# Swaps in an antibody Fv against an XRE family regulator

The target is an XRE family transcriptional regulator from Bacillota.

Target sequence (residues unprefixed): MYMLNKKIFALRLKFLREQHNLSTQKLADALGLKSKGAITQFEKGIISPSVDTLISIADFFDVSLDYLVGRSDDPRRY

Starting Fv (heavy chain H:, light chain L:, each numbered sequentially): VH: QITLKESGPTLVKPTQTLTLTCTFSGFGGFPEYAIFSWIRQPPGKALEWLALILSEKVKLNNPSLKSRLTVTKDTSKNQVVLTMTNMDPVDTATYYCARLRNTGYFDYWGQGTLVTVSS VL: DIQMTQSPSSLSTSVGDRVTITCRASQGIEYDLAWYQQKPGKAPKLLIYEARKLQSGVASRFSGSGSGTDFTFTISSLQPEDVATYFCQQSYSLTDTFGQGTKLEIK

Modelled complex:
Amino acid sequence: MYMLNKKIFALRLKFLREQHNLSTQKLADALGLKSKGAITQFEKGIISPSVDTLISIADFFDVSLDYLVGRSDDPRRY
Amino acid sequence: QITLKESGPTLVKPTQTLTLTCTFSGFGGFPEYAIFSWIRQPPGKALEWLALILSEKVKLNNPSLKSRLTVTKDTSKNQVVLTMTNMDPVDTATYYCARLRNTGYFDYWGQGTLVTVSS
Amino acid sequence: DIQMTQSPSSLSTSVGDRVTITCRASQGIEYDLAWYQQKPGKAPKLLIYEARKLQSGVASRFSGSGSGTDFTFTISSLQPEDVATYFCQQSYSLTDTFGQGTKLEIK
Repeated sequence: MYMLNKKIFALRLKFLREQHNLSTQKLADALGLKSKGAITQFEKGIISPSVDTLISIADFFDVSLDYLVGRSDDPRRY
Repeated sequence: QITLKESGPTLVKPTQTLTLTCTFSGFGGFPEYAIFSWIRQPPGKALEWLALILSEKVKLNNPSLKSRLTVTKDTSKNQVVLTMTNMDPVDTATYYCARLRNTGYFDYWGQGTLVTVSS
Repeated sequence: DIQMTQSPSSLSTSVGDRVTITCRASQGIEYDLAWYQQKPGKAPKLLIYEARKLQSGVASRFSGSGSGTDFTFTISSLQPEDVATYFCQQSYSLTDTFGQGTKLEIK
């Protein structure tokens, strides 16, 4: 059984957020999270997101779930 | 094919600044998504990770080297550049650039360049 | 930093023998471990990723197992071309760390 790669997720989440010129607070707001604290912890590799949060991130940035969780280097959705 | 090649000086005097360039190719349409690391190996010793870079705002240096390291990435030039200040003979090593793949392993490495630090 | 400790530091054995090398992480790293082969004067070559997955183009005599803190790398039947240094790498944390290596020789 394979787990989400927290290191890869952290790096890719920060990349997507910075590419879209979003603060951690703005992204937290867009995803419906209570505060930027969760985004900060994701980007430091401290915690893993829930499946629902992963889906929200993938939908928000229009990237594949496989890219986000480290199963692929291809960000595209089909 | 993905390729990586390190270039730069092979001899540096103590206290000088080292600058190494990694030239990459073969990443198709997504080089801006690629994560690169600099890794060094002193003769006969273990590999030591130095830094990684995905973008100018997403990068990390080895904390044990503090502010001695600067890493940059320019996808328009297909280059990743390492700058390391205040070189010392203990920094003598072969310096590699490598691609960090989706699952956190280094599947492509440059050939490496030996940098000797001596008077 | 997550420290990676390999055992043994060197090993001398015969062609055809089974070789076992271990790597221990100072904390749990799940399956986030790779094994590399490095021949003198060459860059490392990735053999095993995610603790147990064989990299494309790598011979099937190489295998990996384990999770958490204890990992094992195996060569089922040693070949002459397998003389090299082998080391593990954790990818769990943002800062990569490597084992000190195991030098494998044929006696």

All complexes here are computed models, and all outcomes are predictions rather than measurements.

## Candidate 1

L:K53N/L:S91G is disfavored by the calculation, so the starting design remains the parent. In CDR-L2, L:Lys53 lies against target Tyr2, a contact the shorter asparagine does not keep. In CDR-L3, L:Ser91 grazes Asn5 and Lys7, while glycine grazes only Lys7. L:Leu94 also leaves Lys44. Reduced packing may be the cost, but neither swap is tested alone.

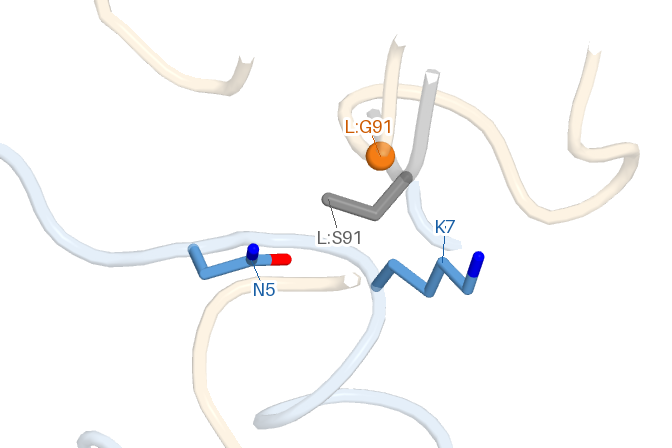
L:S91G beside target Asn5 and Lys7, with the old side chain gray, the new one orange and target residues blue. Here and below, any dashes link polar atoms that lie close in one sampled model; the description keeps to bonds found in a majority of the models.

## Candidate 2

The calculation disfavors H:K57N/H:L100E, and the parent stays. H:Lys57 in CDR-H2 forms a salt bridge with Glu18, and H:Leu100 in CDR-H3 lightly touches Lys7 and Ile8. The candidate has no reliable modeled placement, so its contacts are unknown. Removing the charge that pairs with Glu18 could hurt, as could putting a carboxylate beside nonpolar Ile8.

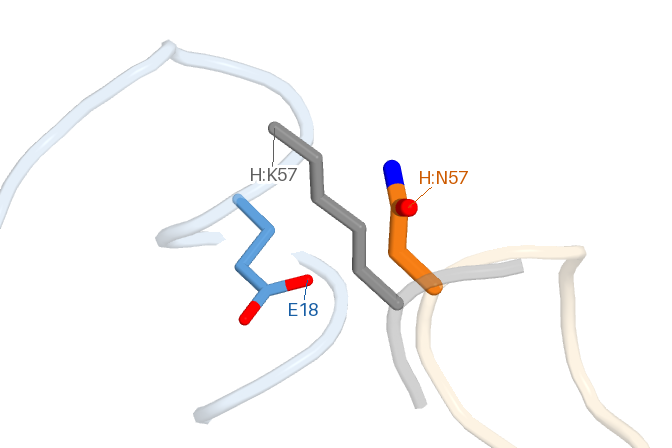
H:K57N with target Glu18.

## Candidate 3

H:L52N/H:T103L is strongly disfavored and is dropped. In the parent, H:Leu52 of CDR-H2 rests on Leu11, and the backbone of H:Thr103 in CDR-H3 hydrogen-bonds to Asn5. The new complex is too uncertain to interpret. Polar asparagine is plausibly a poor partner for Leu11, though the second swap may share the blame.

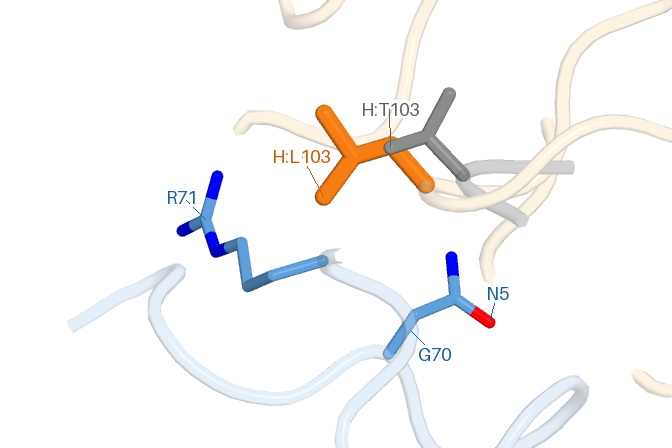
H:T103L with target Asn5, Gly70 and Arg71.

## Candidate 4

With L:Y31M/L:D96Y, the design is heavily disfavored, and the parent is kept. L:Tyr31 in CDR-L1 only brushes Met1, whereas L:Asp96 in CDR-L3 makes a salt bridge with Lys7. No dependable binding geometry emerges for the candidate. Neutral tyrosine cannot replace that charge pair, which makes it the likelier, though unproven, cause.

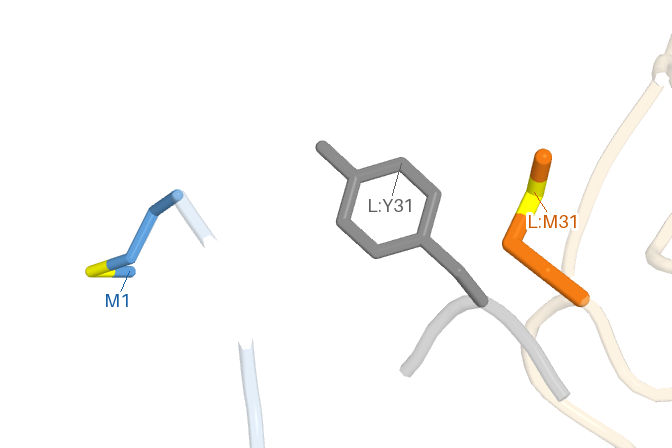
L:Y31M with target Met1.

## Candidate 5

L:R52S/L:S93V is neither favored nor disfavored, so the parent stands. Neither arginine nor serine at L:52 in CDR-L2 holds a lasting contact. At L:93 in CDR-L3, serine and valine both just reach Lys7. The even result fits an interface that hardly changes.

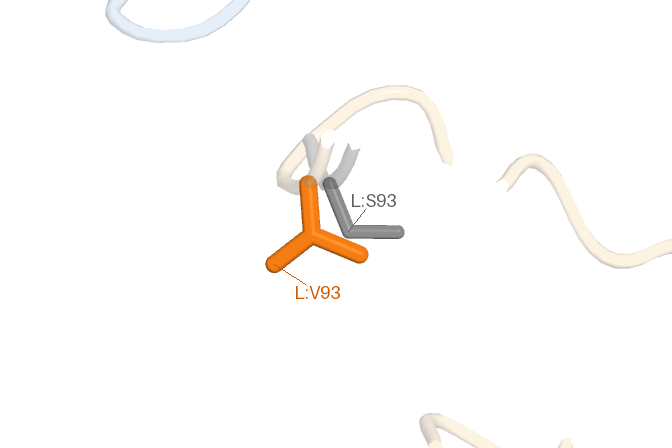
L:S93V, with no target residue near enough to draw.

## Candidate 6

The calculation favors H:F30L/L:Y31P, which becomes the parent. H:Phe30 in CDR-H1 lies against Pro75 and Arg76, and L:Tyr31 skims Met1. Neither replacement contacts the target consistently in this model, so the contacts do not explain the gain.

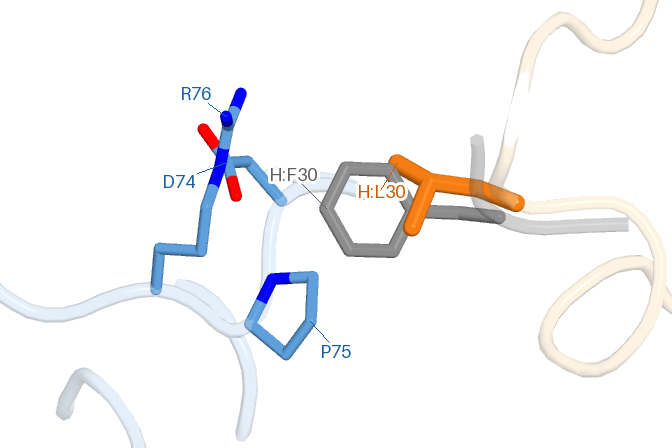
H:F30L with target Asp74, Pro75 and Arg76.

## Candidate 7

H:E32P is disfavored and is not carried forward. Glutamate and proline at this CDR-H1 position both touch Phe15 only lightly, but the salt bridge from H:Lys57 to Glu18 disappears. Proline restricts the backbone and may shift the neighboring loops.

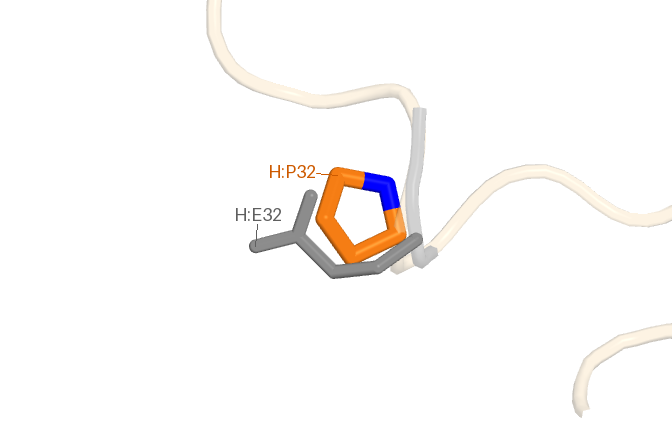
H:E32P, with no target residue close enough to show.

## Candidate 8

On its own, L:S93V is favored by the calculation and joins the parent. The backbone of L:Ser93 hydrogen-bonds to Lys7 in the outgoing parent, while valine merely grazes it, and L:Leu94 loses Lys44. These losses do not account for the improvement. The same swap is part of the neutral candidate 5, so its effect may depend on the surrounding sequence.

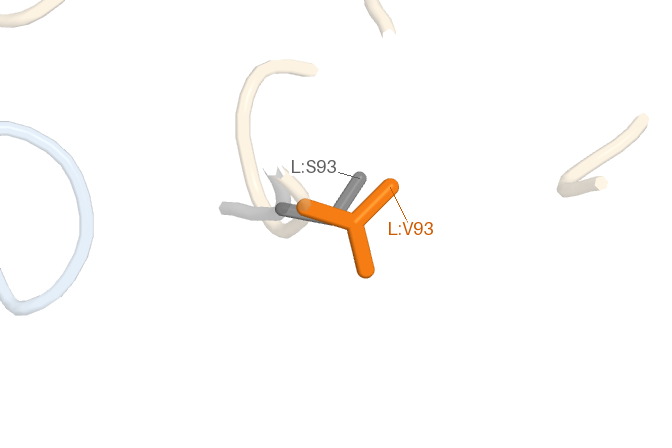
L:S93V, with no target residue within drawing range.

## Candidate 9

The calculation disfavors H:N102S, leaving the parent unchanged. H:Asn102 in CDR-H3 sits against the target loop at Gly70, Ser72 and Asp73 and hydrogen-bonds to the backbones of Gly70 and Arg71. Serine keeps the packing, the Gly70 bond and its own backbone bond to Asp73. It loses the Arg71 bond, probably because it is shorter, which may explain the result in this parent.

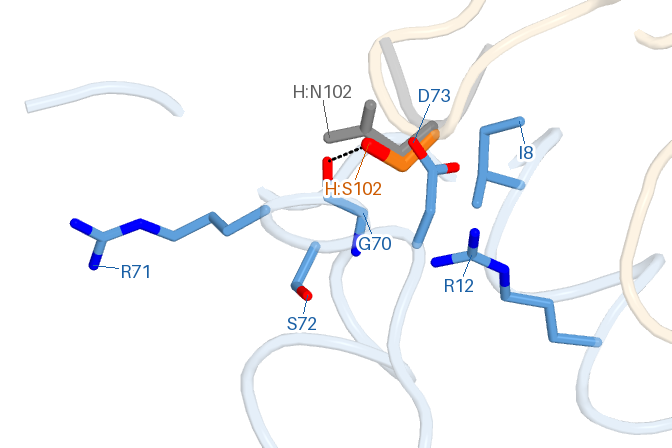
H:N102S with target Ile8, Arg12 and Gly70 through Asp73.

## Candidate 10

H:Y33R/H:T103Y is disfavored and set aside. H:Tyr33 in CDR-H1 nestles against Phe15, Tyr67 and Pro75. Arginine keeps Phe15 and Pro75 but trades the Tyr67 packing for a hydrogen bond. H:Tyr103 retains threonine's backbone bond to Asn5, adds a backbone bond with Gly70 and leans on Arg71.

Next door, H:Asn102 gains contacts with Arg12 and Arg71 but loses its hydrogen bonds to Gly70, Arg71 and Asp73. L:Tyr92 gains packing against Lys6. The new contacts apparently fail to offset the lost aromatic ring, the rearranged loop bonds, or both.

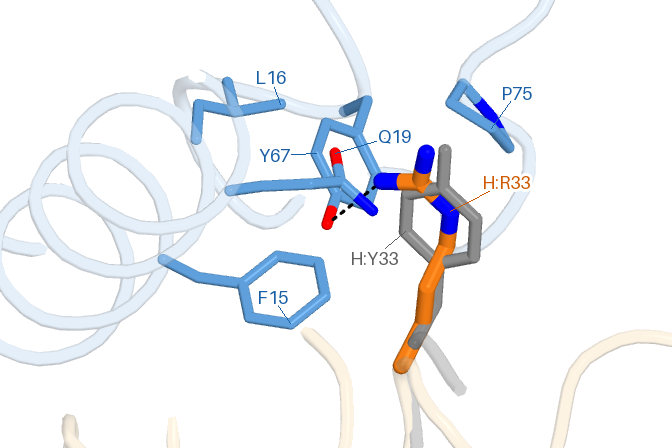
H:Y33R with target residues including Phe15, Tyr67 and Pro75.

## Candidate 11

H:L60E/H:N102S/L:P31I/L:D32N is favored by the calculation, and all four swaps pass into the parent. In CDR-L1, L:Ile31 packs against Tyr2 where proline only brushes Met3, and L:Asn32 gains a light touch on Asn5. Position H:60 in CDR-H2 has no stable contact either way. H:Ser102 again lacks the Arg71 bond. Elsewhere, the L:Val93 backbone bonds to Lys7, and H:Ile35 leaves Leu11.

Since H:N102S alone is disfavored, the other swaps probably compensate, perhaps through a better fit to the target's N-terminus.

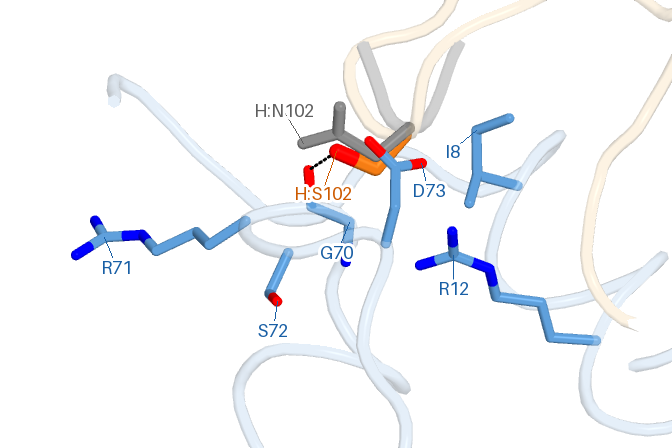
H:N102S beside target Ile8, Arg12 and the Gly70 to Asp73 loop.

## Candidate 12

The calculation favors H:R101S/H:Y105S, making it the parent. Both positions are in CDR-H3. H:Arg101 pairs with Asp73 in the starting design, but by now it only grazes Ile8 and Asp73, as does serine. Neither residue at H:105 engages the target steadily. H:Ile35 regains Leu11, so trimming these bulky side chains may let the surrounding surface settle closer.

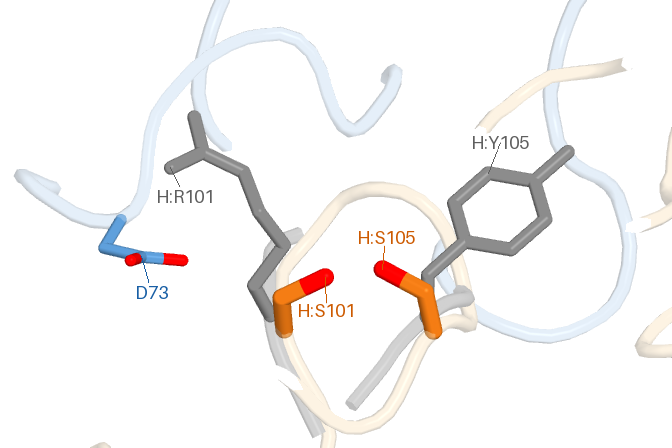
H:R101S/H:Y105S with target Asp73.

## Candidate 13

H:G29D/H:E32P comes out about level with the parent, which is retained. In CDR-H1, H:Asp29 forms a salt bridge with Arg76 where glycine has no lasting contact. Proline, like glutamate, just touches Phe15. Meanwhile H:Tyr33 loses Tyr67, and H:Ser102 loses its backbone bond to Asp73. The gain and losses may cancel.

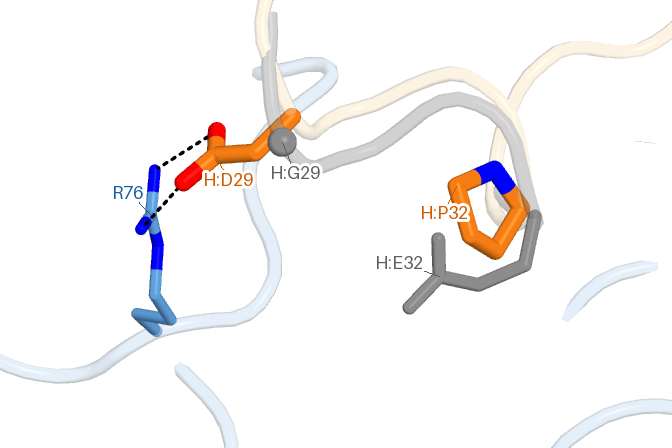
H:G29D/H:E32P with target Arg76.

## Candidate 14

The calculation shows no clear preference for H:G29D/L:V93T, and the parent holds. H:Asp29 again pairs with Arg76, and L:Thr93 keeps valine's backbone bond to Lys7. H:Leu54 picks up Leu11, while the bond from H:Ser102 to Asp73 is again lost. In neither pairing does the added salt bridge bring a net predicted benefit.

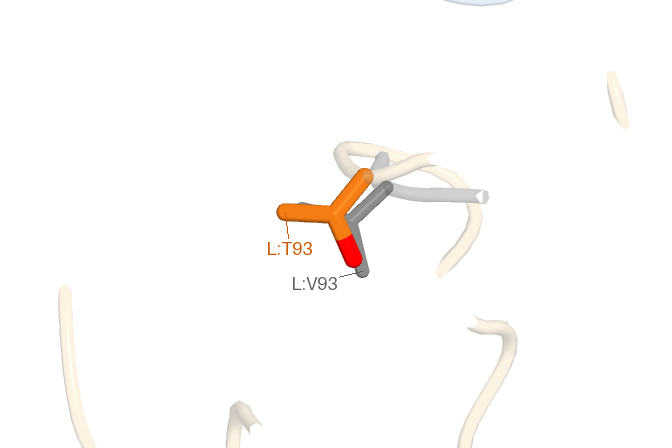
L:V93T, with no target residue close enough to appear.

## Candidate 15

H:L30F/H:L100E/H:S102N/L:L94I is strongly disfavored by the calculation and is discarded. The reversions restore contacts: H:Phe30 reaches Arg76 as well as Pro75, and H:Asn102 bonds to Arg71, though its backbone bond to Asp73 is absent. H:Glu100 exchanges leucine's packing against Ile8 for a salt bridge with Lys7.

In CDR-L3, L:Ile94 keeps Lys7 but loses Leu11. H:Ile35 also leaves Leu11, and H:Thr103 loses its bond to Asn5. Poorer nonpolar cover of the target helix is a plausible cause, although no swap is isolated.

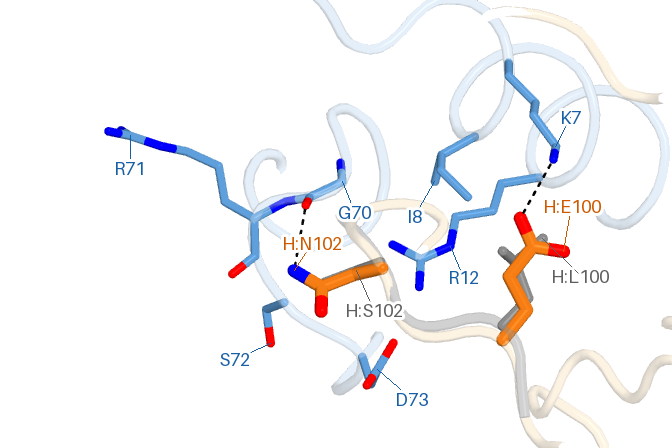
H:S102N/H:L100E with target Lys7, Ile8, Arg12 and Gly70 through Asp73.

## The final design and what the target wants

Candidate 12 is the best overall, strongly favored over the start and with a confidently predicted interface. It carries H:F30L/H:L60E/H:R101S/H:N102S/H:Y105S and L:Y31I/L:D32N/L:S93V.

Final Fv: VH: QITLKESGPTLVKPTQTLTLTCTFSGFGGLPEYAIFSWIRQPPGKALEWLALILSEKVKENNPSLKSRLTVTKDTSKNQVVLTMTNMDPVDTATYYCARLSSTGSFDYWGQGTLVTVSS VL: DIQMTQSPSSLSTSVGDRVTITCRASQGIEINLAWYQQKPGKAPKLLIYEARKLQSGVASRFSGSGSGTDFTFTISSLQPEDVATYFCQQSYVLTDTFGQGTKLEIK

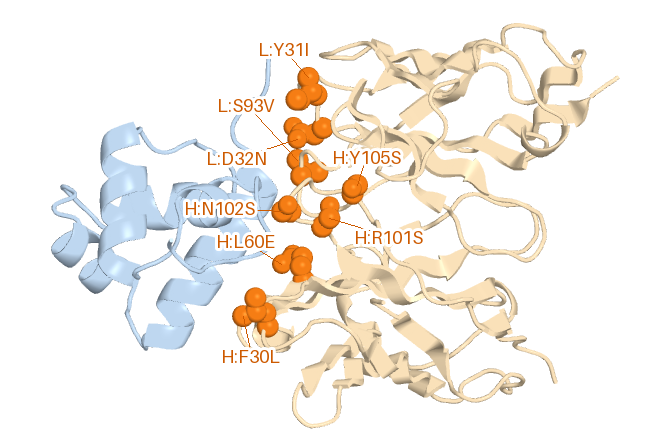
The final complex, with the target pale blue, the binder pale orange and side chains that differ from the start as orange spheres.

The predictions favor nonpolar cover of the target's helical Ile8, Leu11 and Phe15. H:Leu100 meets Ile8, while H:Ile35, H:Leu52, H:Val58 and L:Leu94 surround Leu11. H:Leu54 and aromatic H:Tyr33 lie on Phe15, the latter also reaching Tyr67 and Pro75.

Around this patch, the favored designs keep complementary charges: L:Asp96 at Lys7, H:Arg99 at Asp73 and H:Lys57 beside Glu18. Small polar residues at H:102 and H:103 hydrogen-bond to Gly70, Asp73 and Asn5, partly through their backbones, and L:Tyr92 holds Lys6. Serines at H:101 and H:105 are favored as a pair.

The predictions argue against proline at H:32 as a lone swap. On the weaker evidence of combined swaps, they also discourage polar residues at H:52 or H:100, arginine at H:33, bulk at H:103, and removing the charges at H:57 or L:96. Added salt bridges bring no net predicted gain in these candidates, where existing packing or backbone bonds are lost alongside them.